The starting design is an antibody Fv modelled against a helix-turn-helix protein from Eggerthellaceae, with its heavy chain (HC) and light chain (LC) sharing a surface of helices and loops.

Target sequence: MREMTPTALSKYREARGMNRSDLARATGMQAGTIAWIETGRFVPYPSQLQKIADALDVDDPESLLAEIHEMQATS

Starting design: VH: QVQLVQSGAEVKKPGASVKVSCKGSGYTFAFYIIHWVRQAPGQRLEWIGEIQPFFGTTKYNQKFKGRVTLTVDISASTAYMELSSLRSEDTAVYYCARRDRNPNLEIWGQGTLVTVSS VL: DVVMTQSPLSLPVTPGEPASISCRSSQSLIVSSGNNALNWYLQKPGQSPQLLIYGASNRFSGVPDRFSGSGSGTDFTLKISRVEAEDVGVYYCMQSYDLPLTFGQGTKVEIK

Here is the predicted structure of the unmutated complex.
């Protein structure tokens, strides 16, 4: 069973010029939690996801959890 | 086989503390959040808190904040719940449970009866 | 805290008959994807709880198809199409929308 699938959160965060610590401070989370959300290890509670969406000015919070499929051709 | 095995039943007096252990096997312990839930006789299930073993990050139900401490020993693949200043109302079966990446409590320990009596 | 309310609290059934359990939440459990942050658990006598349904309607691995979940928002239903002797126990709904995780009062299903 696949344990993790990266999420789009990293792309949205980087588009705002934020590192994980910046987003953690803005949401009241820990940077480790942000890392786990980005790597697919942790699906945040809906209330946490809303805080992240608010901090990143994203209208649809579920867009942050969209799975990123690795592109094998790039290597 | 993924399993959570808890320590045995405890009998305590009011004002004492109890520490319940929860040993995980069959998976990589550090990668999965452990929840603690209790059930007093004839009562509903009640969430106590959760711990993320890798970073030691905890979240507590405010009802228990100040009296409960969640810890892990990664080398022993074991989570601990310590509840202090015990009261008769704390008599319950205490469960550990593991979530996957989703907030579904999929794997449960067998439960640990803690009896608080004078 | 999100309050979870179940009905009925006691449900005696005849084997082979259907059973229906209601769960209501004090706030909507809809997440942005349209799914619901609601689980159902069964606690058989003398056992730990076991997951039956997640996301309001998805059966967990190994759960018989006589169990089905439905509902959205604040109103949810667990149905057992034909109750068997092994289905006795206390059924709990749980919300996973926000911390603390909260459970309903439980519905005790028993053979009459």
């Amino acid at each position: 069973m696949r344990e993790m699938t990266p999420t789009a959160l990293s792309k949205y965060r980087e588009a705002r010029g934020m590192n994980r610590s910046d987003l953690a401070r803005a949401t009241g989370m820990q940077a480790g939690t942000i890392a786990w959300i980005e790597t697919g290890r942790f699906v945040p509670y809906p209330s946490q996801l809303q805080k992240i969406a608010d901090a990143l000015d994203v209208d649809d919070p579920e867009s942050l959890l969209a799975e990123i499929h690795e592109m094998q051709a790039t290597s | 086989q993924v399993q959570l095995v808890q320590s045995g039943a405890e009998v305590k007096k009011p004002g004492a503390s109890v520490k319940v252990s929860c040993k995980g096997s069959g998976y990589t312990f550090a990668f999965y959040i452990i929840h603690w839930v209790r059930q007093a006789p004839g009562q509903r299930l009640e969430w106590i808190g959760e711990i993320q073993p890798f970073f030691g990050t905890t979240k507590y139900n405010q009802k228990f904040k100040g009296r409960v401490t969640l810890t892990v020993d990664i080398s022993a693949s074991t989570a601990y719940m310590e509840l202090s200043s015990l009261r008769s109302e704390d008599t319950a079966v205490y469960y550990c449970a593991r979530r996957d990446r989703n907030p579904n409590l999929e794997i449960w320990g067998q439960g640990t009866l803690v009896t608080v009596s004078s | 805290d999100v309050v979870m309310t179940q009905s009925p609290l006691s449900l005696p059934v005849t084997p082979g008959e259907p059973a229906s359990i209601s769960c209501r939440s004090s706030q909507s459990l809809i997440v942005s994807s349209g799914n619901n942050a609601l689980n159902w658990y069964l606690q058989k006598p003398g056992q730990s709880p076991q997951l039956l349904i997640y996301g309001a309607s998805n059966r967990f691995s190994g759960v018989p198809d006589r169990f089905s979940g439905s509902g959205s928002g604040t109103d949810f239903t667990l149905k057992i199409s034909r109750v068997e002797a092994e289905d006795v126990g206390v059924y709990y709904c749980m919300q996973s929308y926000d911390l603390p995780l909260t459970f309903g009062q439980g519905t005790k299903v028993e053979i009459k």

Binder residues carry the prefix HC or LC, and unprefixed residues belong to the target. Numbering is sequential along each chain and follows no antibody scheme. The HC loops cover W36 and the stretch from G40 to V43, the LC loops lie over P46, S47 and E62, and the chains meet around Y45. All structures and binding effects described here are computed, not measured.

## Trial 1: HC R101I + LC L101P

After HC R101I + LC L101P, the binder shows a predicted loss in affinity relative to the starting design, which remains the running best. HC R101 originally hydrogen-bonds to the backbone of G40 and V43, while LC L101 rests against Y45. The variant cannot be placed reliably on the target, so its contacts offer no explanation.

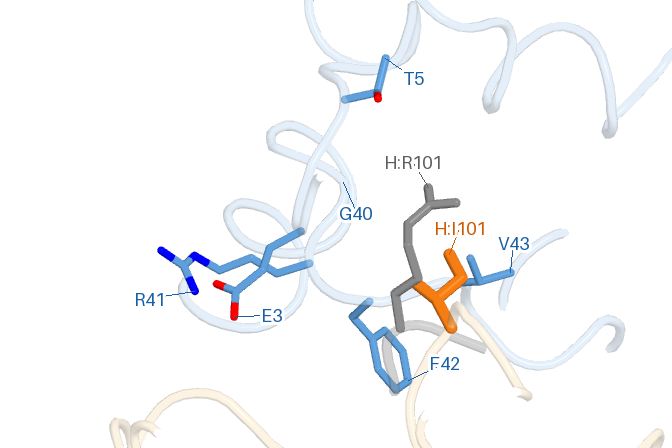
HC R101I is overlaid on the earlier pose near G40, R41 and V43, with the old side chain gray, the new one orange and target residues blue. The close-ups each come from a single predicted structure, whose polar contacts are dashed; the discussion ignores those that don't recur across predictions.

## Trial 2: HC F31E

Introducing HC F31E increases predicted affinity. The phenylalanine, in CDR-H1, leans on R41, whereas the glutamate only grazes R2, W36 and R41. Such light contact explains little, though an acid plausibly suits the neighbourhood of these arginines. The variant becomes the running best.

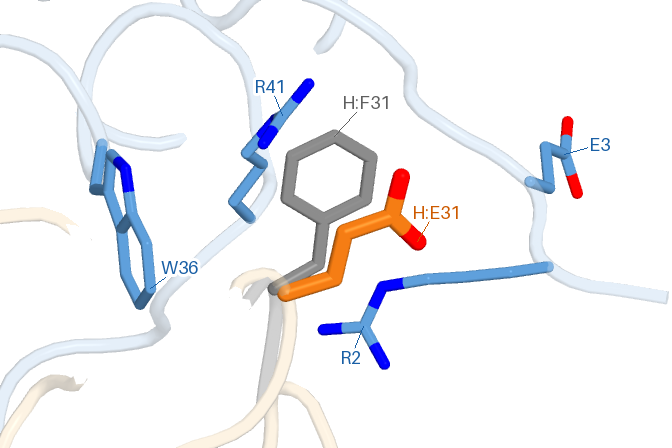
HC F31E is shown with R2, E3, W36 and R41.

## Trial 3: HC T57D + LC S96H

With HC T57D + LC S96H, computed binding improves greatly over the running best. In CDR-H2, the threonine touches Q30. The aspartate keeps that contact and hydrogen-bonds to the backbone of G32 and T33 and to the T33 side chain. These residues lie at the start of a helix, where exposed amide groups generally welcome a carboxylate.

In CDR-L3, the histidine settles against Y45, which the serine only brushes. Elsewhere, HC E31 engages M1 and R2, and HC Q52 loses a hydrogen bond to T33. The gain cannot be assigned to either replacement alone, and both are carried forward.

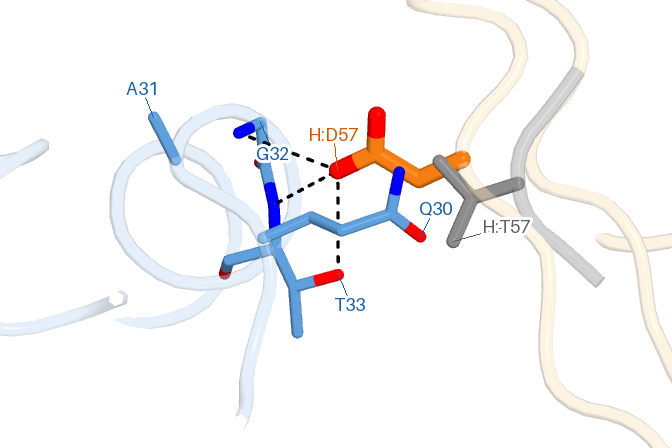
HC T57D is shown beside Q30, A31, G32 and T33.

## Trial 4: HC R101I

After HC R101I alone, the binder is expected to lose affinity, and the running best stands. Isoleucine at this CDR-H3 position preserves the main-chain pairing with V43 and still touches M4 and R41, but its hydrocarbon side chain cannot hydrogen-bond to the G40 backbone. That missing bond may account for the loss, along with the loosening of HC E31 from M1 and R2.

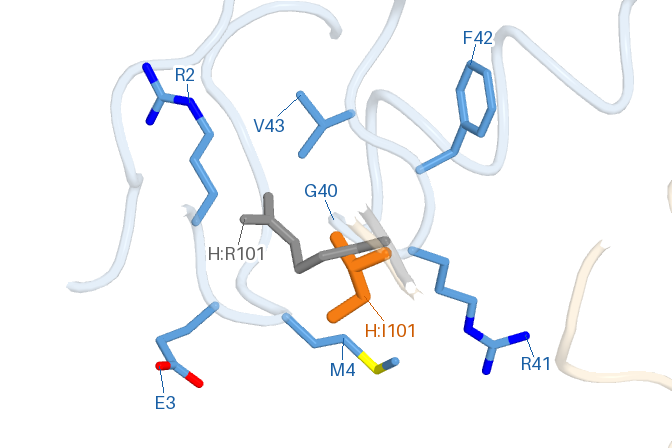
HC R101I is shown with M4 and the G40 to V43 stretch.

## Trial 5: HC T58N + LC S32Y

Introducing HC T58N + LC S32Y decreases predicted affinity, so neither is kept. In CDR-H2, the main-chain hydrogen bond from HC T58 to Q30 disappears. In CDR-L1, the tyrosine spreads over V43, L49, E62 and L65 but gives up the serine's hydrogen bond to E62. HC E31 also loses contacts with M1 and R2. The broader packing apparently fails to repay these losses, although the two replacements are not separated.

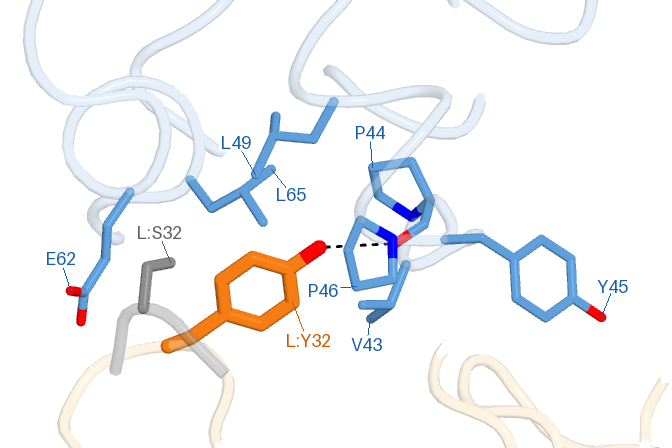
LC S32Y is shown near V43, L49, E62 and L65, with the old binder overlaid on the new pose.

## Trial 6: HC E31S + LC H96Y

With HC E31S + LC H96Y, modelled binding deteriorates sharply, and the pair is set aside. In the running best, HC E31 lies against M1, forms a salt bridge with R2 and hydrogen-bonds to its backbone. The short, neutral serine merely skims W36, and HC Y32 and HC F54 lose touch with R2 and M1, respectively. LC Y96 meets Y45 as the histidine does, though LC S33 loses a hydrogen bond to E62. The contacts point toward the missing acid as the main cause, without proving it.

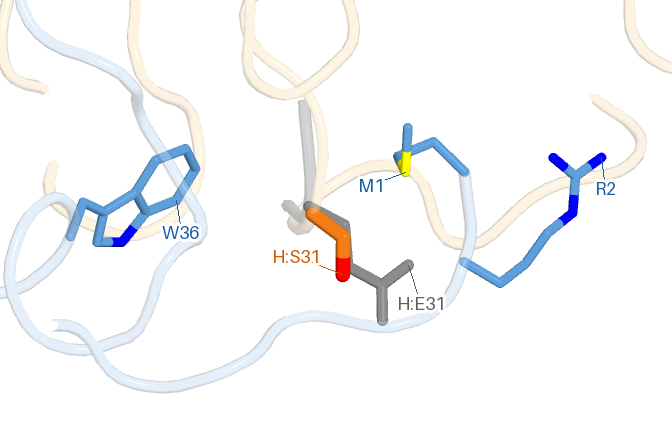
HC E31S is shown with M1, R2 and W36.

## Trial 7: HC Y32N + LC L101T

After HC Y32N + LC L101T, the binder shows a large predicted loss in affinity, and the running best is unchanged. The CDR-H1 tyrosine lies against R2, while the asparagine makes only faint contact with W36. The CDR-L3 leucine supports Y45, while the threonine finds no lasting partner. HC E31 again loses contacts with M1 and R2. Both replacements trade packing surface for a smaller polar group, so either could be costly.

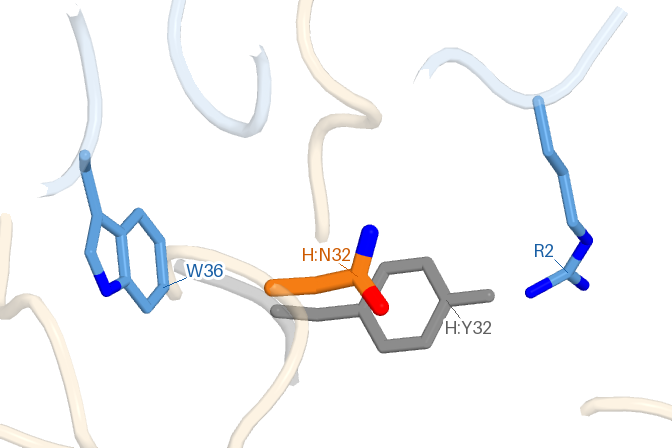
HC Y32N is shown with R2 and W36.

## Trial 8: LC S32R + LC D98P

Introducing LC S32R + LC D98P greatly decreases computed affinity, and neither is retained. Beforehand, LC S32 hydrogen-bonds to E62, and LC D98 in CDR-L3 to S47. The variant has no dependable pose from which to read new contacts. Proline lacks the aspartate's hydrogen-bonding side chain and arginine needs far more room than serine, but either explanation is conjecture.

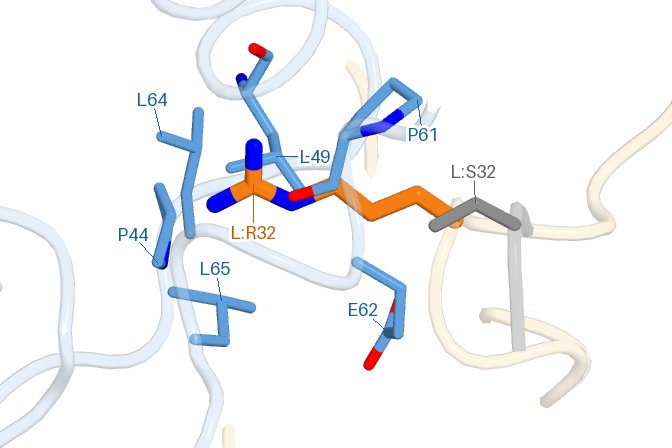
LC S32R is overlaid on the earlier pose near L49, E62 and L65.

## Trial 9: HC R101Q

With HC R101Q, predicted binding deteriorates steeply, and the arginine stays. Glutamine touches R2, R41 and V43 and retains the main-chain pairing with V43. As with isoleucine, however, the bond to G40 vanishes and HC E31 slips from R2, here losing its salt bridge. The two variants suggest that arginine's long hydrogen-bonding reach matters, though the contacts do not clearly explain why glutamine costs so much.

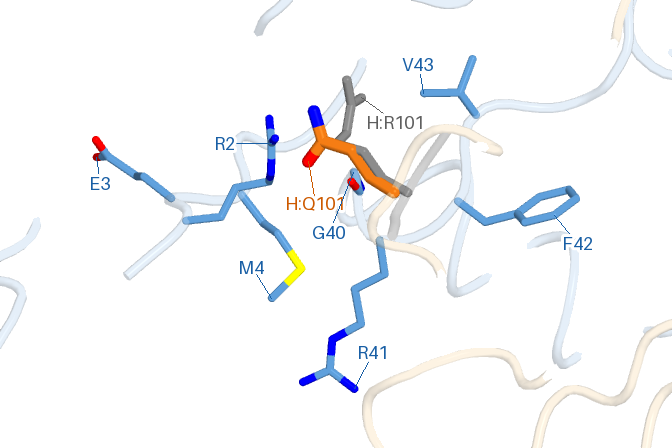
HC R101Q is shown with R2, G40, R41 and V43.

## Trial 10: HC Q52L

After HC Q52L, the binder shows a predicted gain in affinity over the running best. The CDR-H2 glutamine touches W36 and hydrogen-bonds to the G32 backbone. Leucine gives up that bond and nestles among T33, W36 and F42. HC E50 also gains contact with F42, and HC E31 a main-chain hydrogen bond to R2. This aromatic patch seems to reward nonpolar packing more than a polar link. The replacement joins the running best.

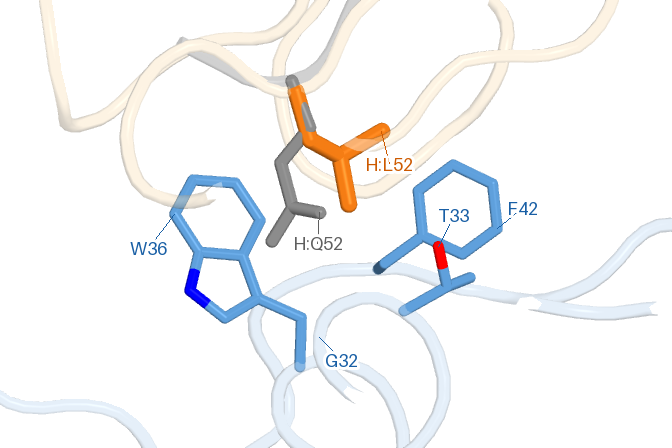
HC Q52L is shown with G32, T33, W36 and F42.

## Trial 11: HC D100F

Introducing HC D100F decreases expected affinity, and the replacement is dropped. The CDR-H3 aspartate forms a salt bridge with R2. Phenylalanine lies against R2 and M4 but offers no countercharge, and HC E31 loses its M1 contact and backbone hydrogen bonds with R2. This fits a preference for acidic partners around R2.

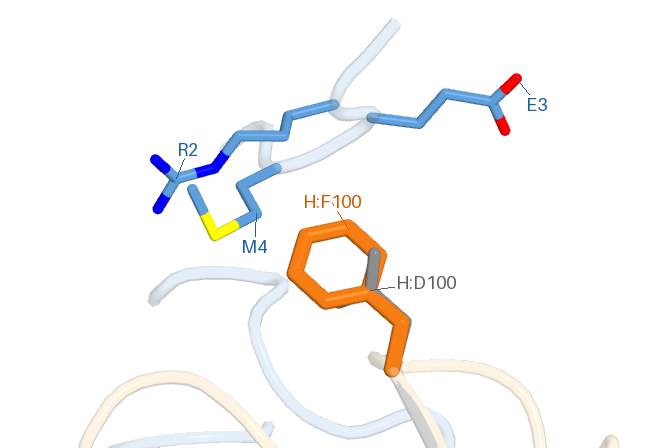
HC D100F is shown with R2, E3 and M4.

## Trial 12: HC I33F

With HC I33F, computed binding deteriorates severely, so the isoleucine remains. From CDR-H1 it contacts both W36 and F42, whereas phenylalanine reaches only F42. HC E31 turns from R2 toward W36 and R41, and HC D100 pairs with R41. The larger ring probably fits poorly and shifts the surrounding interface.

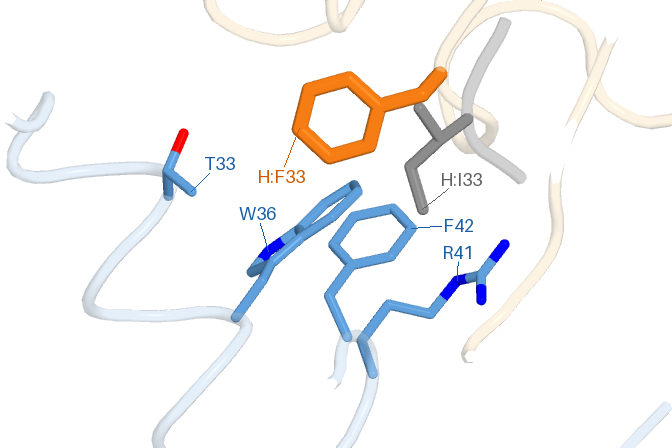
HC I33F is shown with T33, W36, R41 and F42.

## Trial 13: HC R99G

After HC R99G, the binder shows a large modelled loss in affinity, and the running best holds. This CDR-H3 arginine lies along F42 and hydrogen-bonds to Y45 and the V43 backbone. Glycine makes no stable contact, and HC E31 loses contacts with R2 as well. The likely cost is the removal of a side chain that ties the centre of the site together, perhaps compounded by a more flexible loop.

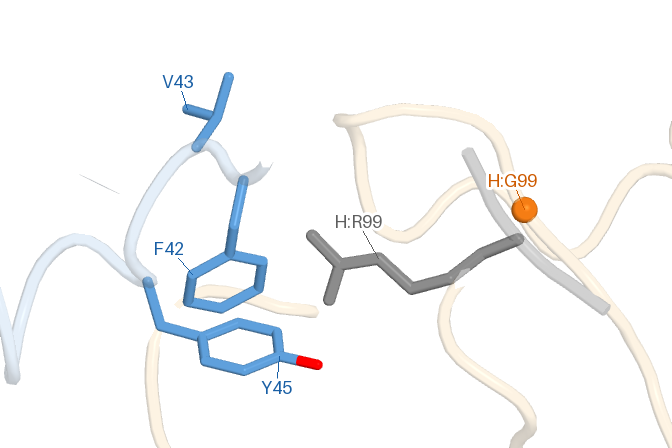
HC R99G is shown with F42, V43 and Y45.

## Trial 14: HC N102Y

Introducing HC N102Y leaves predicted affinity about unchanged, and it is not adopted. The CDR-H3 asparagine scarcely reaches V43. Tyrosine makes fuller contact there, but HC R99 loses its hydrogen bond to the V43 backbone, and the two effects may cancel.

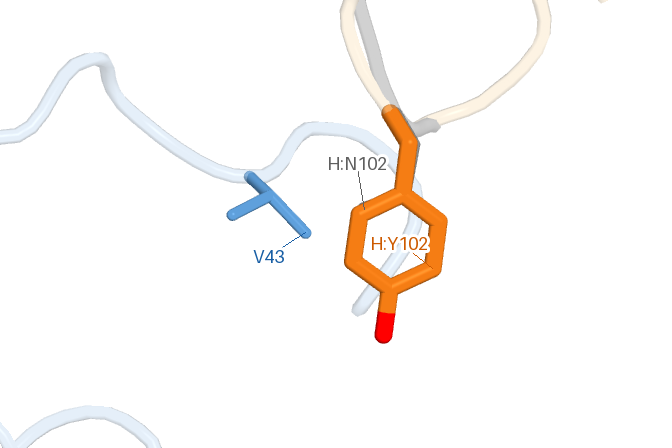
HC N102Y is shown beside V43.

## Trial 15: HC F55T

With HC F55T, computed binding stays roughly level, and the running best keeps its phenylalanine. That CDR-H2 ring covers G32, A35 and W36 on the target helix. Threonine still meets G32 and W36, which suggests that the reach to A35 adds little.

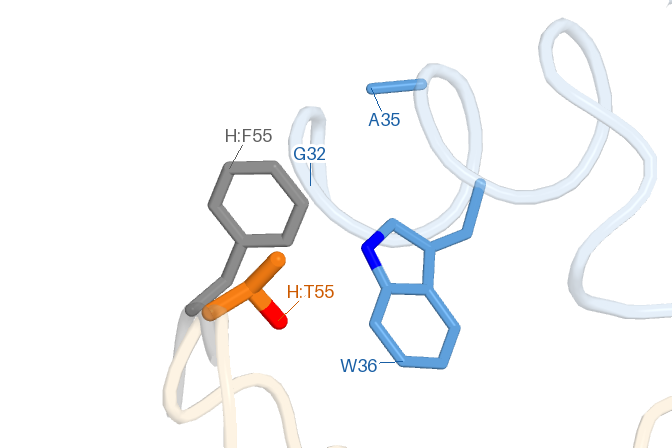
HC F55T is shown with G32, A35 and W36.

## Trial 16: HC F54I

After HC F54I, the binder shows a large predicted loss in affinity, and the replacement is discarded. This CDR-H2 phenylalanine spans M1 and W36. Isoleucine retains only W36, and HC E31 loses its M1 contact and backbone hydrogen bonds with R2. The ring may help hold the target's N-terminus where the glutamate can reach it.

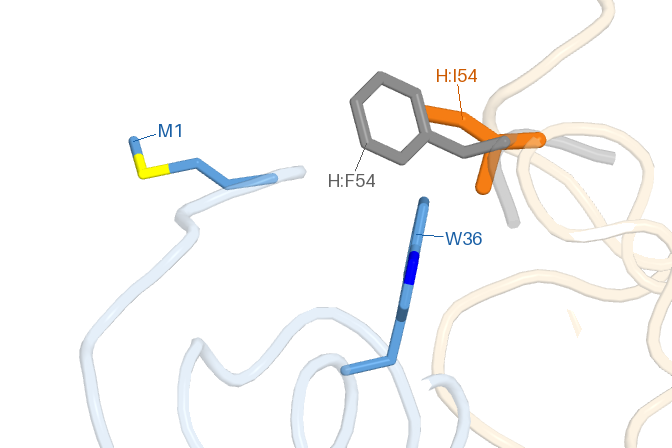
HC F54I is shown with M1 and W36.

## The overall best and what the target favors

The best design is that of trial 10, carrying HC F31E + HC Q52L + HC T57D + LC S96H. It is predicted to bind far better than the starting design, and its interface is modelled with confidence.

Final design: VH: QVQLVQSGAEVKKPGASVKVSCKGSGYTFAEYIIHWVRQAPGQRLEWIGEILPFFGDTKYNQKFKGRVTLTVDISASTAYMELSSLRSEDTAVYYCARRDRNPNLEIWGQGTLVTVSS VL: DVVMTQSPLSLPVTPGEPASISCRSSQSLIVSSGNNALNWYLQKPGQSPQLLIYGASNRFSGVPDRFSGSGSGTDFTLKISRVEAEDVGVYYCMQHYDLPLTFGQGTKVEIK

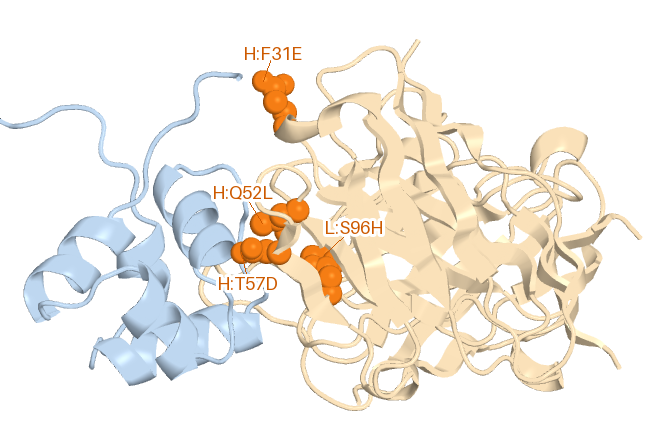
The whole final complex is shown with the target pale blue, the binder pale orange and the side chains that differ from the start as orange spheres.

At the centre of the site, the predictions favor arginines at HC 99 and HC 101, which hydrogen-bond along the loop from G40 to Y45. Against W36 and F42 they favor medium-sized aliphatic side chains, HC I33 and HC L52. Around M1 and R2 they favor acids at HC 31 and HC 100, flanked by aromatic rings at HC 54 and probably HC 32.

Paired replacements give less certain support to an aspartate at HC 57 facing the helix start, to LC H96 and LC L101 against Y45, and to LC S32 and LC D98 as hydrogen-bond partners for E62 and S47. HC 55 tolerates threonine and HC 102 tolerates tyrosine.

The predictions argue against shortening the central arginines, removing the acids near R2, placing a ring at HC 33 or taking one from HC 54. Many disfavored variants also loosen HC E31 from the target's N-terminus, so a replacement is best judged by what it disturbs elsewhere as well as by what it touches.